# An antibody Fv against 5-carboxymethyl-2-hydroxymuconate isomerase

The binder covers a surface formed by two helices and their neighbouring loops, where hydrophobic side chains lie among histidines and charged residues. This surface belongs to 5-carboxymethyl-2-hydroxymuconate isomerase from Actinomycetes.

Target sequence: MPLIDVTYAPSVPESTLEALADHLPHLVSLAVECPEEPYDHNLQPGDVELRFHPRGPYDRSALDAVIEIRSKYFGSRAATRQPRVDTLHAAIADSTPLRNFGIYLTFPVAAWAQSD

Starting design: VH: EVQLLESGGGLVQPGGSLRLSCAASGFTVEKYRMSWVRQAPGKGLEWVSSIEYNLDKSYYADSVKGRFTISRDNSKNTLYLQMNSLRAEDTAVYYCARIISAAKNSEDYENVWGQGTTVTVSS VL: QAVLTQPASLSASPGASASLTCTLRSGFKVGYHSIYWYQQKPGSPPQYLLRYLSDSEKQQGSGVPSRFSGSKDASANAGILLISGLQSEDEADYYCMILHDFGAVFGGGTKLTVL

A model of the two together, with the target as the first chain:
Amino acid sequence: MPLIDVTYAPSVPESTLEALADHLPHLVSLAVECPEEPYDHNLQPGDVELRFHPRGPYDRSALDAVIEIRSKYFGSRAATRQPRVDTLHAAIADSTPLRNFGIYLTFPVAAWAQSD
Amino acid sequence: EVQLLESGGGLVQPGGSLRLSCAASGFTVEKYRMSWVRQAPGKGLEWVSSIEYNLDKSYYADSVKGRFTISRDNSKNTLYLQMNSLRAEDTAVYYCARIISAAKNSEDYENVWGQGTTVTVSS
Amino acid sequence: QAVLTQPASLSASPGASASLTCTLRSGFKVGYHSIYWYQQKPGSPPQYLLRYLSDSEKQQGSGVPSRFSGSKDASANAGILLISGLQSEDEADYYCMILHDFGAVFGGGTKLTVL
């Protein structure tokens, strides 16, 4: 399950945050899709953990938002990391009013467990 | 100077196959998302397929998924559309297009369309 | 239901203004998307006119006269192409488009007649 953290400037409108909430789960799920973890009846696009973090008074950034994504390492994900994040960046700009933003797409070697 | 030129259209029977080509000049197709858009006689524009730059990721309209394949040959600076299992409703003018994402705001990133090539699927 | 809906036809007089609407289906919000506009004359490919997200985020196509402009009506969930000072050569089909889900979606087009 991808983890998505959006850190944003106070100047970002609520309507832009709503657009991100509406679209990031689907867009990120497609950006990390890989043969080792296919979508099927038990795993669906949009199964993500999405969190929003307003910037505080000591934060410094030239960007309106930074989107940090962590998805479990698979070889096919890592081999195409840069193309995946480039495509995702364009898709976010096409589906939301967000323009001045960056994305870190990371594939940590990790294990996941959750309740049924 | 930026140009797209489609070819390979023609008359084909239902169930047949056809390959369209789009020769690009003035830019490198490898560096851009490239698209096919079609227009049936007397109808509007319909997006058919796109291929991403820098990877083998391709996207298709539901109406053509499984039957059409978009590809490119970077050594020839050419985009292709392989059309299989053709149906009467695939009859259209097929345009090759460079459609620029809203992420790119420079005038160097302009939308460009070819002149189109006609595909007629008829018994 | 179509994602983008345009009226099939519109008529206007030379020198007047025409306002072409592009309405997004419920489930889409016009404020989220850059609206792309294309002009197509008979026997010719579509020509890019402009795209509009907001007054601060827009692009005019190369060589497109400033009398073509974009806007939005948020209450109608619609993009708008405004053509002022209509000329006879503005008679054409006009399409709106959004980029969505790694692809593109076109409106059905509006035939503009200049009488």
């Amino acid at each position: 399950m991808p983890l998505i953290d959006v850190t944003y400037a106070p100047s970002v409108p609520e309507s832009t945050l709503e657009a991100l909430a509406d679209h990031l789960p689907h867009l990120v799920s497609l950006a990390v899709e890989c043969p080792e973890e296919p979508y099927d009846h038990n795993l669906q696009p949009g199964d993500v953990e999405l969190r929003f973090h307003p910037r505080g008074p000591y934060d410094r950034s030239a960007l309106d938002a930074v989107i940090e994504i962590r998805s479990k390492y698979f070889g096919s994900r890592a081999a195409t990391r840069q193309p995946r994040v480039d495509t995702l960046h364009a898709a976010i700009a096409d589906s939301t009013p967000l323009r001045n933003f960056g994305i870190y797409l990371t594939f940590p070697v990790a294990a996941w467990a959750q309740s049924d | 100077e930026v140009q797209l030129l489609e070819s390979g259209g023609g008359l084909v029977q239902p169930g047949g196959s056809l390959r369209l080509s789009c020769a690009a000049s003035g830019f490198t197709v490898e560096k851009y998302r490239m698209s096919w858009v079609r227009q049936a006689p007397g109808k509007g524009l319909e997006w058919v397929s796109s291929i991403e730059y820098n990877l083998d990721k391709s996207y298709y309209a539901d109406s053509v998924k499984g039957r059409f394949t978009i590809s490119r040959d970077n050594s020839k600076n050419t985009l292709y559309l392989q059309m299989n299992s053709l149906r009467a409703e695939d009859t259209a003018v097929y345009y090759c297009a460079r459609i620029i994402s809203a992420a790119k705001n420079s005038e160097d990133y302009e939308n460009v369309w070819g002149q189109g090539t006609t595909v007629t699927v008829s018994s | 239901q179509a994602v983008l809906t345009q009226p099939a036809s519109l008529s206007a007089s030379p020198g007047a203004s025409a306002s072409l609407t592009c309405t997004l289906r419920s489930g889409f919000k016009v404020g989220y998307h850059s609206i792309y506009w294309y002009q197509q004359k008979p026997g010719s490919p579509p020509q890019y006119l402009l795209r509009y997200l907001s007054d601060s985020e827009k692009q005019q196509g190369s060589g497109v006269p400033s009398r073509f402009s974009g806007s939005k009506d948020a209450s109608a969930n619609a993009g708008i192409l405004l053509i002022s000072g209509l000329q006879s050569e503005d008679e054409a089909d006009y399409y709106c488009m959004i980029l969505h889900d790694f692809g593109a979606v076109f409106g059905g087009g509006t035939k503009l007649t200049v009488l």

All structures and outcomes here come from computation, and none has been measured. Binder residues are marked VH or VL and numbered sequentially along each chain. Each round is compared with the current lead, initially the starting design.

## Round 1: VH A103S

VH A103 in CDR-H3 only grazes target H89, A90, A93 and D94. What does adding a hydroxyl do?

Prediction: Affinity stays about the same. Serine rests against target A90 but adds no hydrogen bond, which may be why it matters little. The mutation is not kept.

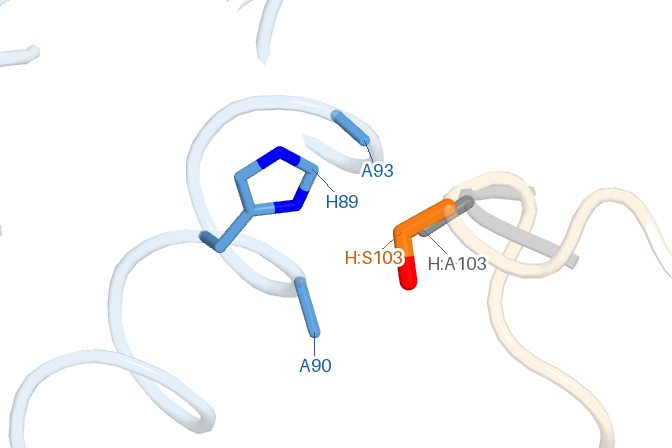
VH A103S near target H89, A90 and A93, with the old side chain gray, the new one orange and target residues blue. The close-ups each come from a single predicted structure, whose polar contacts are dashed; the discussion ignores those that don't recur across predictions.

## Round 2: VL S34Y

VL S34 in CDR-L1 hydrogen-bonds to target R99. How does tyrosine fare here?

Prediction: Affinity decreases, so serine stays. The ring lies against target R99 without the hydrogen bond. Elsewhere, VH R33 gains a salt bridge to target D94 and VH A102 meets target A93, but these apparently cannot compensate.

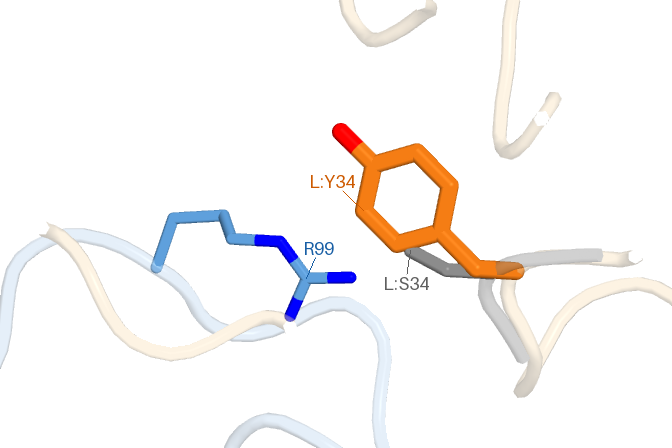
VL S34Y beside target R99.

## Round 3: VL L99R

VL L99 in CDR-L3 sits against target D94. What happens with arginine next to this acid?

Prediction: Affinity decreases sharply, and leucine is retained. The variant cannot be placed reliably on the target. Although the charges are complementary, arginine may be too long for the space.

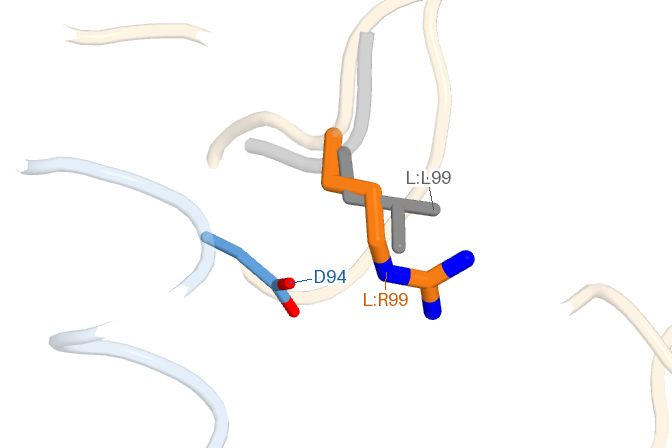
VL L99R overlaid on the earlier design's pose, with target D94.

## Round 4: VL H33Y

VL H33 in CDR-L1 hydrogen-bonds to the backbone of target D94 and touches target S95. What does tyrosine change?

Prediction: Affinity increases, making this the current lead. Tyrosine keeps the S95 contact but loses the hydrogen bond, while VH R33 gains a salt bridge to target D94. The larger ring may fit this surface better.

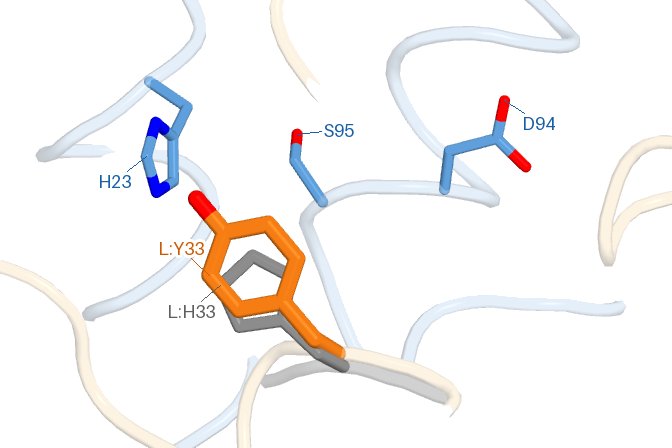
VL H33Y among target H23, D94 and S95.

## Round 5: VH Y53G/VL L53Q

In the current lead, VH Y53 in CDR-H2 has no consistent target contact, and VL L53 in CDR-L2 leans on target P97. What follows from glycine and glutamine, respectively?

Prediction: Affinity is essentially unchanged, and neither mutation is kept. Glycine finds no lasting partner, and glutamine just brushes target P97 and R99. The VH R33 salt bridge and a contact between VH N54 and target P83 also disappear. The contacts do not explain why these losses cost so little.

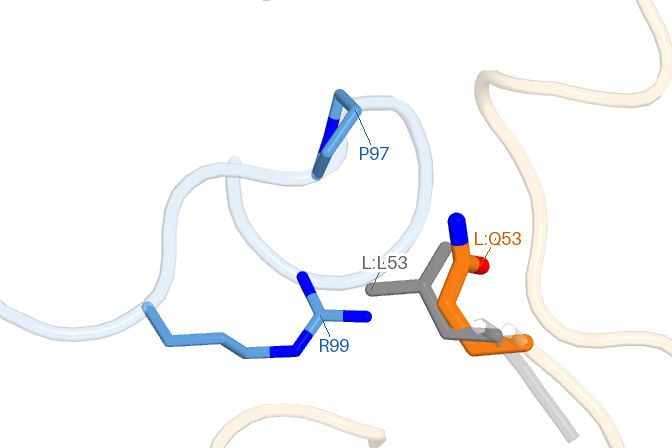
VL L53Q beside target P97 and R99.

## Round 6: VL Y33D

VL Y33 rests on target S95. How does aspartate compare?

Prediction: There is a large decrease in affinity, so tyrosine stays. No dependable binding arrangement emerges. Aspartate removes the ring and puts negative charge near target D94, and either could be responsible.

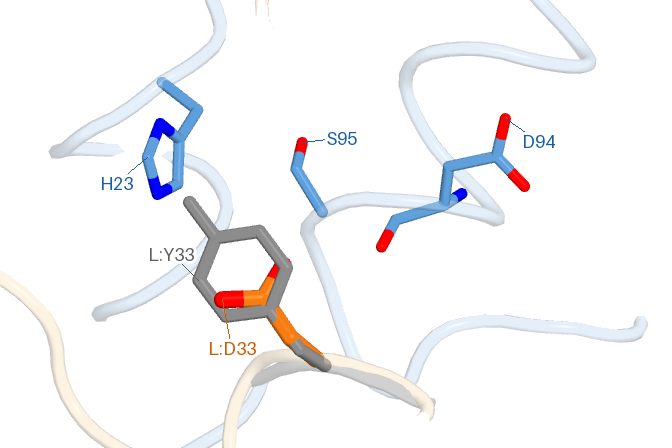
VL Y33D overlaid on the earlier design's pose, with target H23, D94 and S95.

## Round 7: VH R33V

VH R33 in CDR-H1 forms a salt bridge with target D94. What is the effect of valine?

Prediction: Affinity decreases steeply, and arginine is retained. The variant's placement is uncertain. Valine cannot pair with the acid, but the bridge also vanishes in round 5 at no evident cost, so arginine may additionally support the surrounding loops.

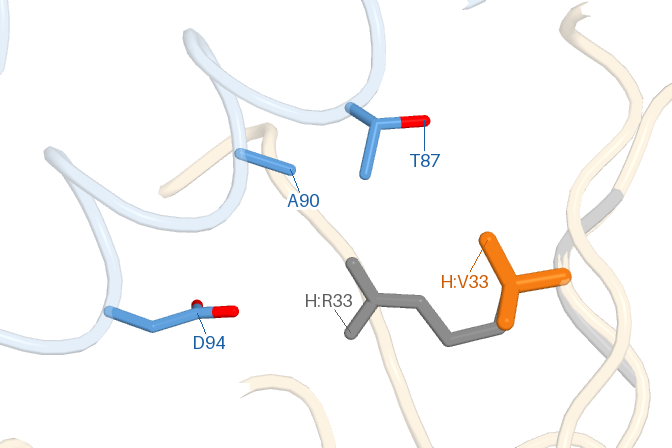
VH R33V overlaid on the earlier design's pose, with target T87, A90 and D94.

## Round 8: VL L53Y

VL L53 contacts target P97. What happens when tyrosine faces this proline?

Prediction: The mutation greatly decreases affinity and is dropped. The modelled complex is too uncertain to interpret. Since glutamine is tolerated in round 5, a bulky, rigid ring may be the problem.

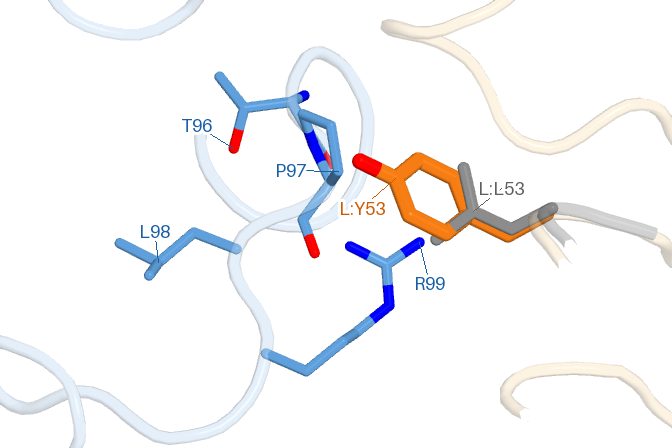
VL L53Y overlaid on the earlier design's pose, with target T96, P97, L98 and R99.

## Round 9: VL K29F

VL K29 in CDR-L1 makes only glancing contact with target D22. What does phenylalanine do here?

Prediction: Affinity decreases sharply, so lysine stays. No clear pose is found, and the slight original contact does not explain so large an effect. Positive charge may suit this acidic stretch of helix.

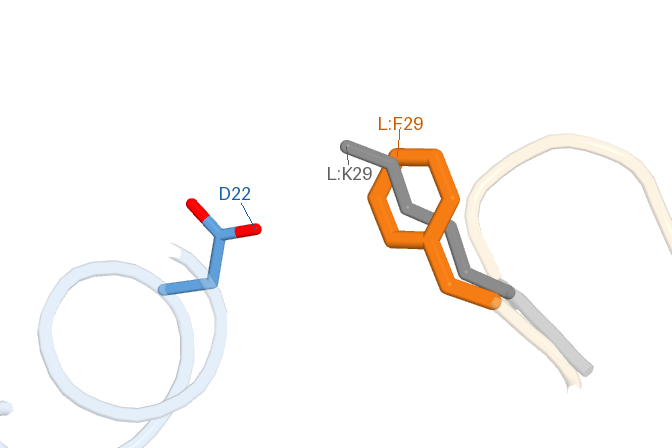
VL K29F overlaid on the earlier design's pose, with target D22.

## Round 10: VH N111P

VH N111 in CDR-H3 has no persistent contact with the target. How does the design respond to proline?

Prediction: Affinity holds roughly level, and the current lead stands. Proline does not engage the target either, and the loop seems to tolerate its rigidity.

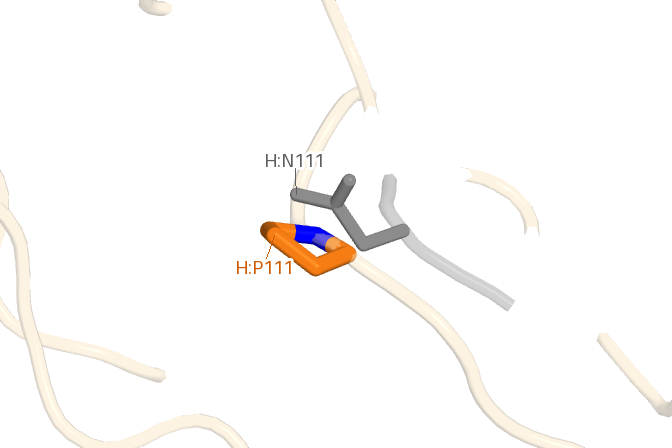
VH N111P, with no target residue close enough to draw.

## Round 11: VL S34E

VL S34 hydrogen-bonds to target R99. What happens with glutamate opposite this arginine?

Prediction: A large decrease in affinity leaves serine in place. The variant has no trustworthy pose. Taken with the tyrosine result, this suggests that small size matters more here than complementary charge.

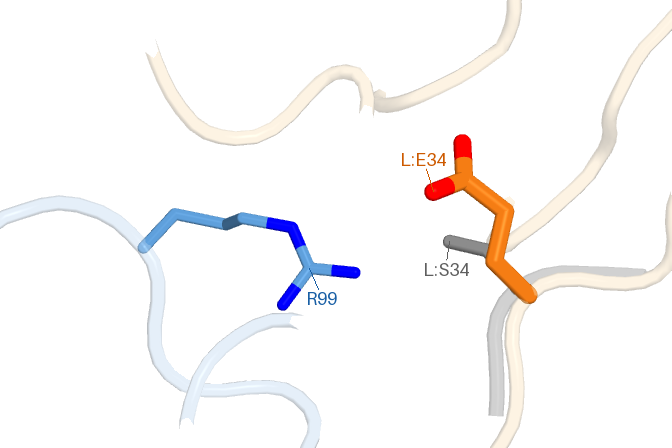
VL S34E overlaid on the earlier design's pose, with target R99.

## Round 12: VL D101Y

VL D101 in CDR-L3 hydrogen-bonds to target H26. What comes of exchanging it for tyrosine?

Prediction: Affinity increases, and the mutation joins the current lead. Tyrosine lies across target H23, H26 and L27 and hydrogen-bonds to H23. Broader coverage of this helix probably outweighs the lost bond to H26.

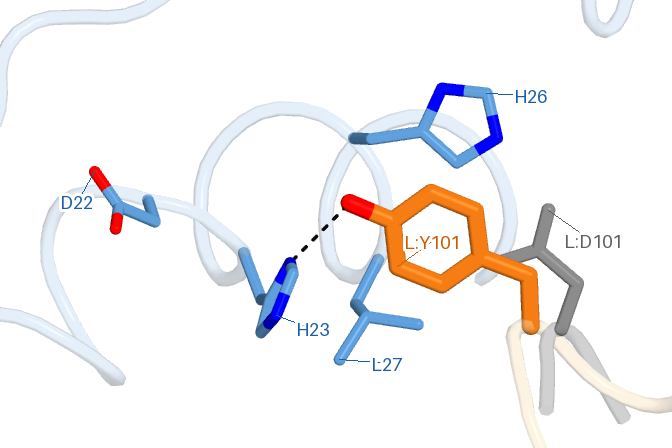
VL D101Y among target D22, H23, H26 and L27.

## Round 13: VH Y53P/VL Y32W

VH Y53 now touches target D86. VL Y32 in CDR-L1 contacts target A19, D22 and H23, hydrogen-bonds to D22, and shares a backbone hydrogen bond with target T96. What do proline and tryptophan, respectively, bring?

Prediction: Together they increase affinity, and both are carried forward. Proline meets target T87. Tryptophan loses the D22 hydrogen bond, keeps the other contacts and extends to target E18 and P97. VL K29 also gains a salt bridge to target E18, and VH K57 reaches target E33. The wider ring may better span helix and loop, but neither mutation can be credited alone.

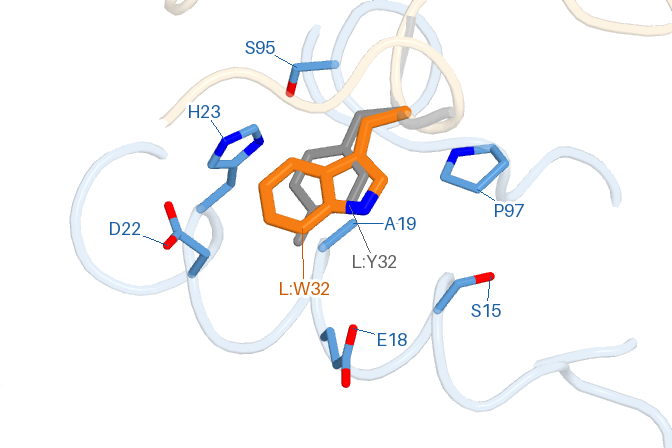
VL Y32W among target S15, E18, A19, D22, H23, S95 and P97.

## Round 14: VL W32Y/E57D

VL W32 lies between the target helix around A19 and the loop at P97. VL E57 in CDR-L2 rests along target R99 and forms a salt bridge with it. What results from restoring tyrosine while shortening the acid?

Prediction: Affinity decreases, and the pair is discarded. Tyrosine regains the hydrogen bond to target D22 but loses E18 and P97. Aspartate keeps only the salt bridge, and VL R51 now sits near the like-charged target R99. VH P53 loses target T87, and VL K29 its bridge to target E18. Reduced contact is a plausible cause, though either mutation could be responsible.

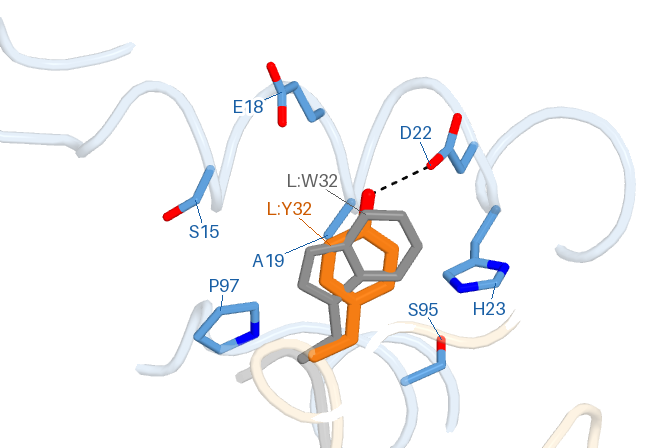
VL W32Y among target S15, E18, A19, D22, H23, S95 and P97.

## Round 15: VL W32V

VL W32 touches target E18, A19, D22, H23 and P97, and its backbone bonds to target T96. How does valine compare?

Prediction: Affinity decreases greatly, so tryptophan stays. The variant cannot be positioned with confidence. Valine is probably too short to span the surface that either aromatic residue covers.

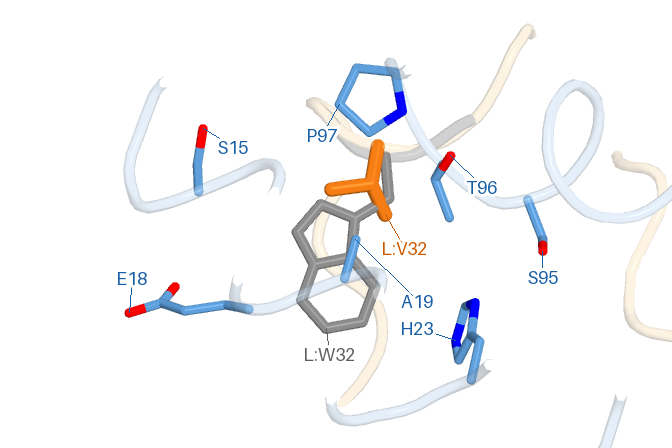
VL W32V overlaid on the earlier design's pose, with target S15, E18, A19, H23, S95, T96 and P97.

## The final design

The best design is the lead from round 13, carrying VH Y53P and VL Y32W/H33Y/D101Y. Its predicted affinity is far higher than the starting design's, and its interface is modelled with confidence.

Final sequence: VH: EVQLLESGGGLVQPGGSLRLSCAASGFTVEKYRMSWVRQAPGKGLEWVSSIEPNLDKSYYADSVKGRFTISRDNSKNTLYLQMNSLRAEDTAVYYCARIISAAKNSEDYENVWGQGTTVTVSS VL: QAVLTQPASLSASPGASASLTCTLRSGFKVGWYSIYWYQQKPGSPPQYLLRYLSDSEKQQGSGVPSRFSGSKDASANAGILLISGLQSEDEADYYCMILHYFGAVFGGGTKLTVL

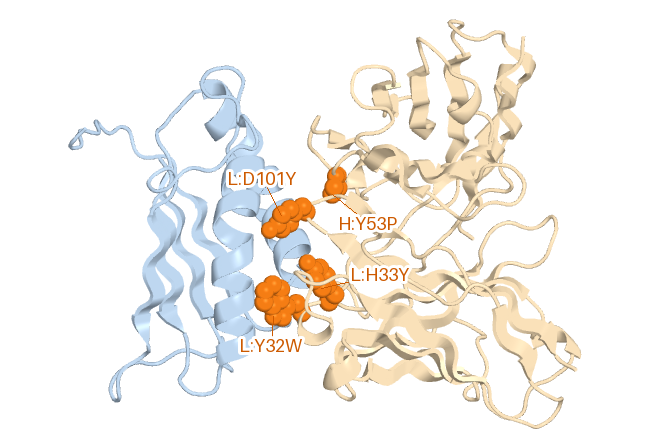
The whole final complex, with the target pale blue, the binder pale orange and side chains that differ from the start as orange spheres.

## What this target wants from a binder

The predictions favor aromatic side chains along the target helix from E18 to L30. VL W32 links that helix to target T96 and P97, VL Y33 meets H23 and S95, and VL Y101 covers H23, H26 and L27. VL F102, never varied, contacts both helices.

Around the rings, the modelled interface relies on well-placed polar partners: VH R33, VH S101 and the VH A102 backbone for target D94, and small VL S34 and acidic VL E57 for target R99. VL K29 and VH K57 pair with target E18 and E33, respectively. VH residues 52 to 55, including the proline, cover the target helix from T80 to T87.

The predictions disfavor valine at VL 32, aspartate at VL 33, larger residues at VL 34, tyrosine at VL 53, and hydrophobic replacements for VH R33 or VL K29. Opposite charge alone is not enough, since VL L99R and VL S34E both sharply decrease predicted affinity.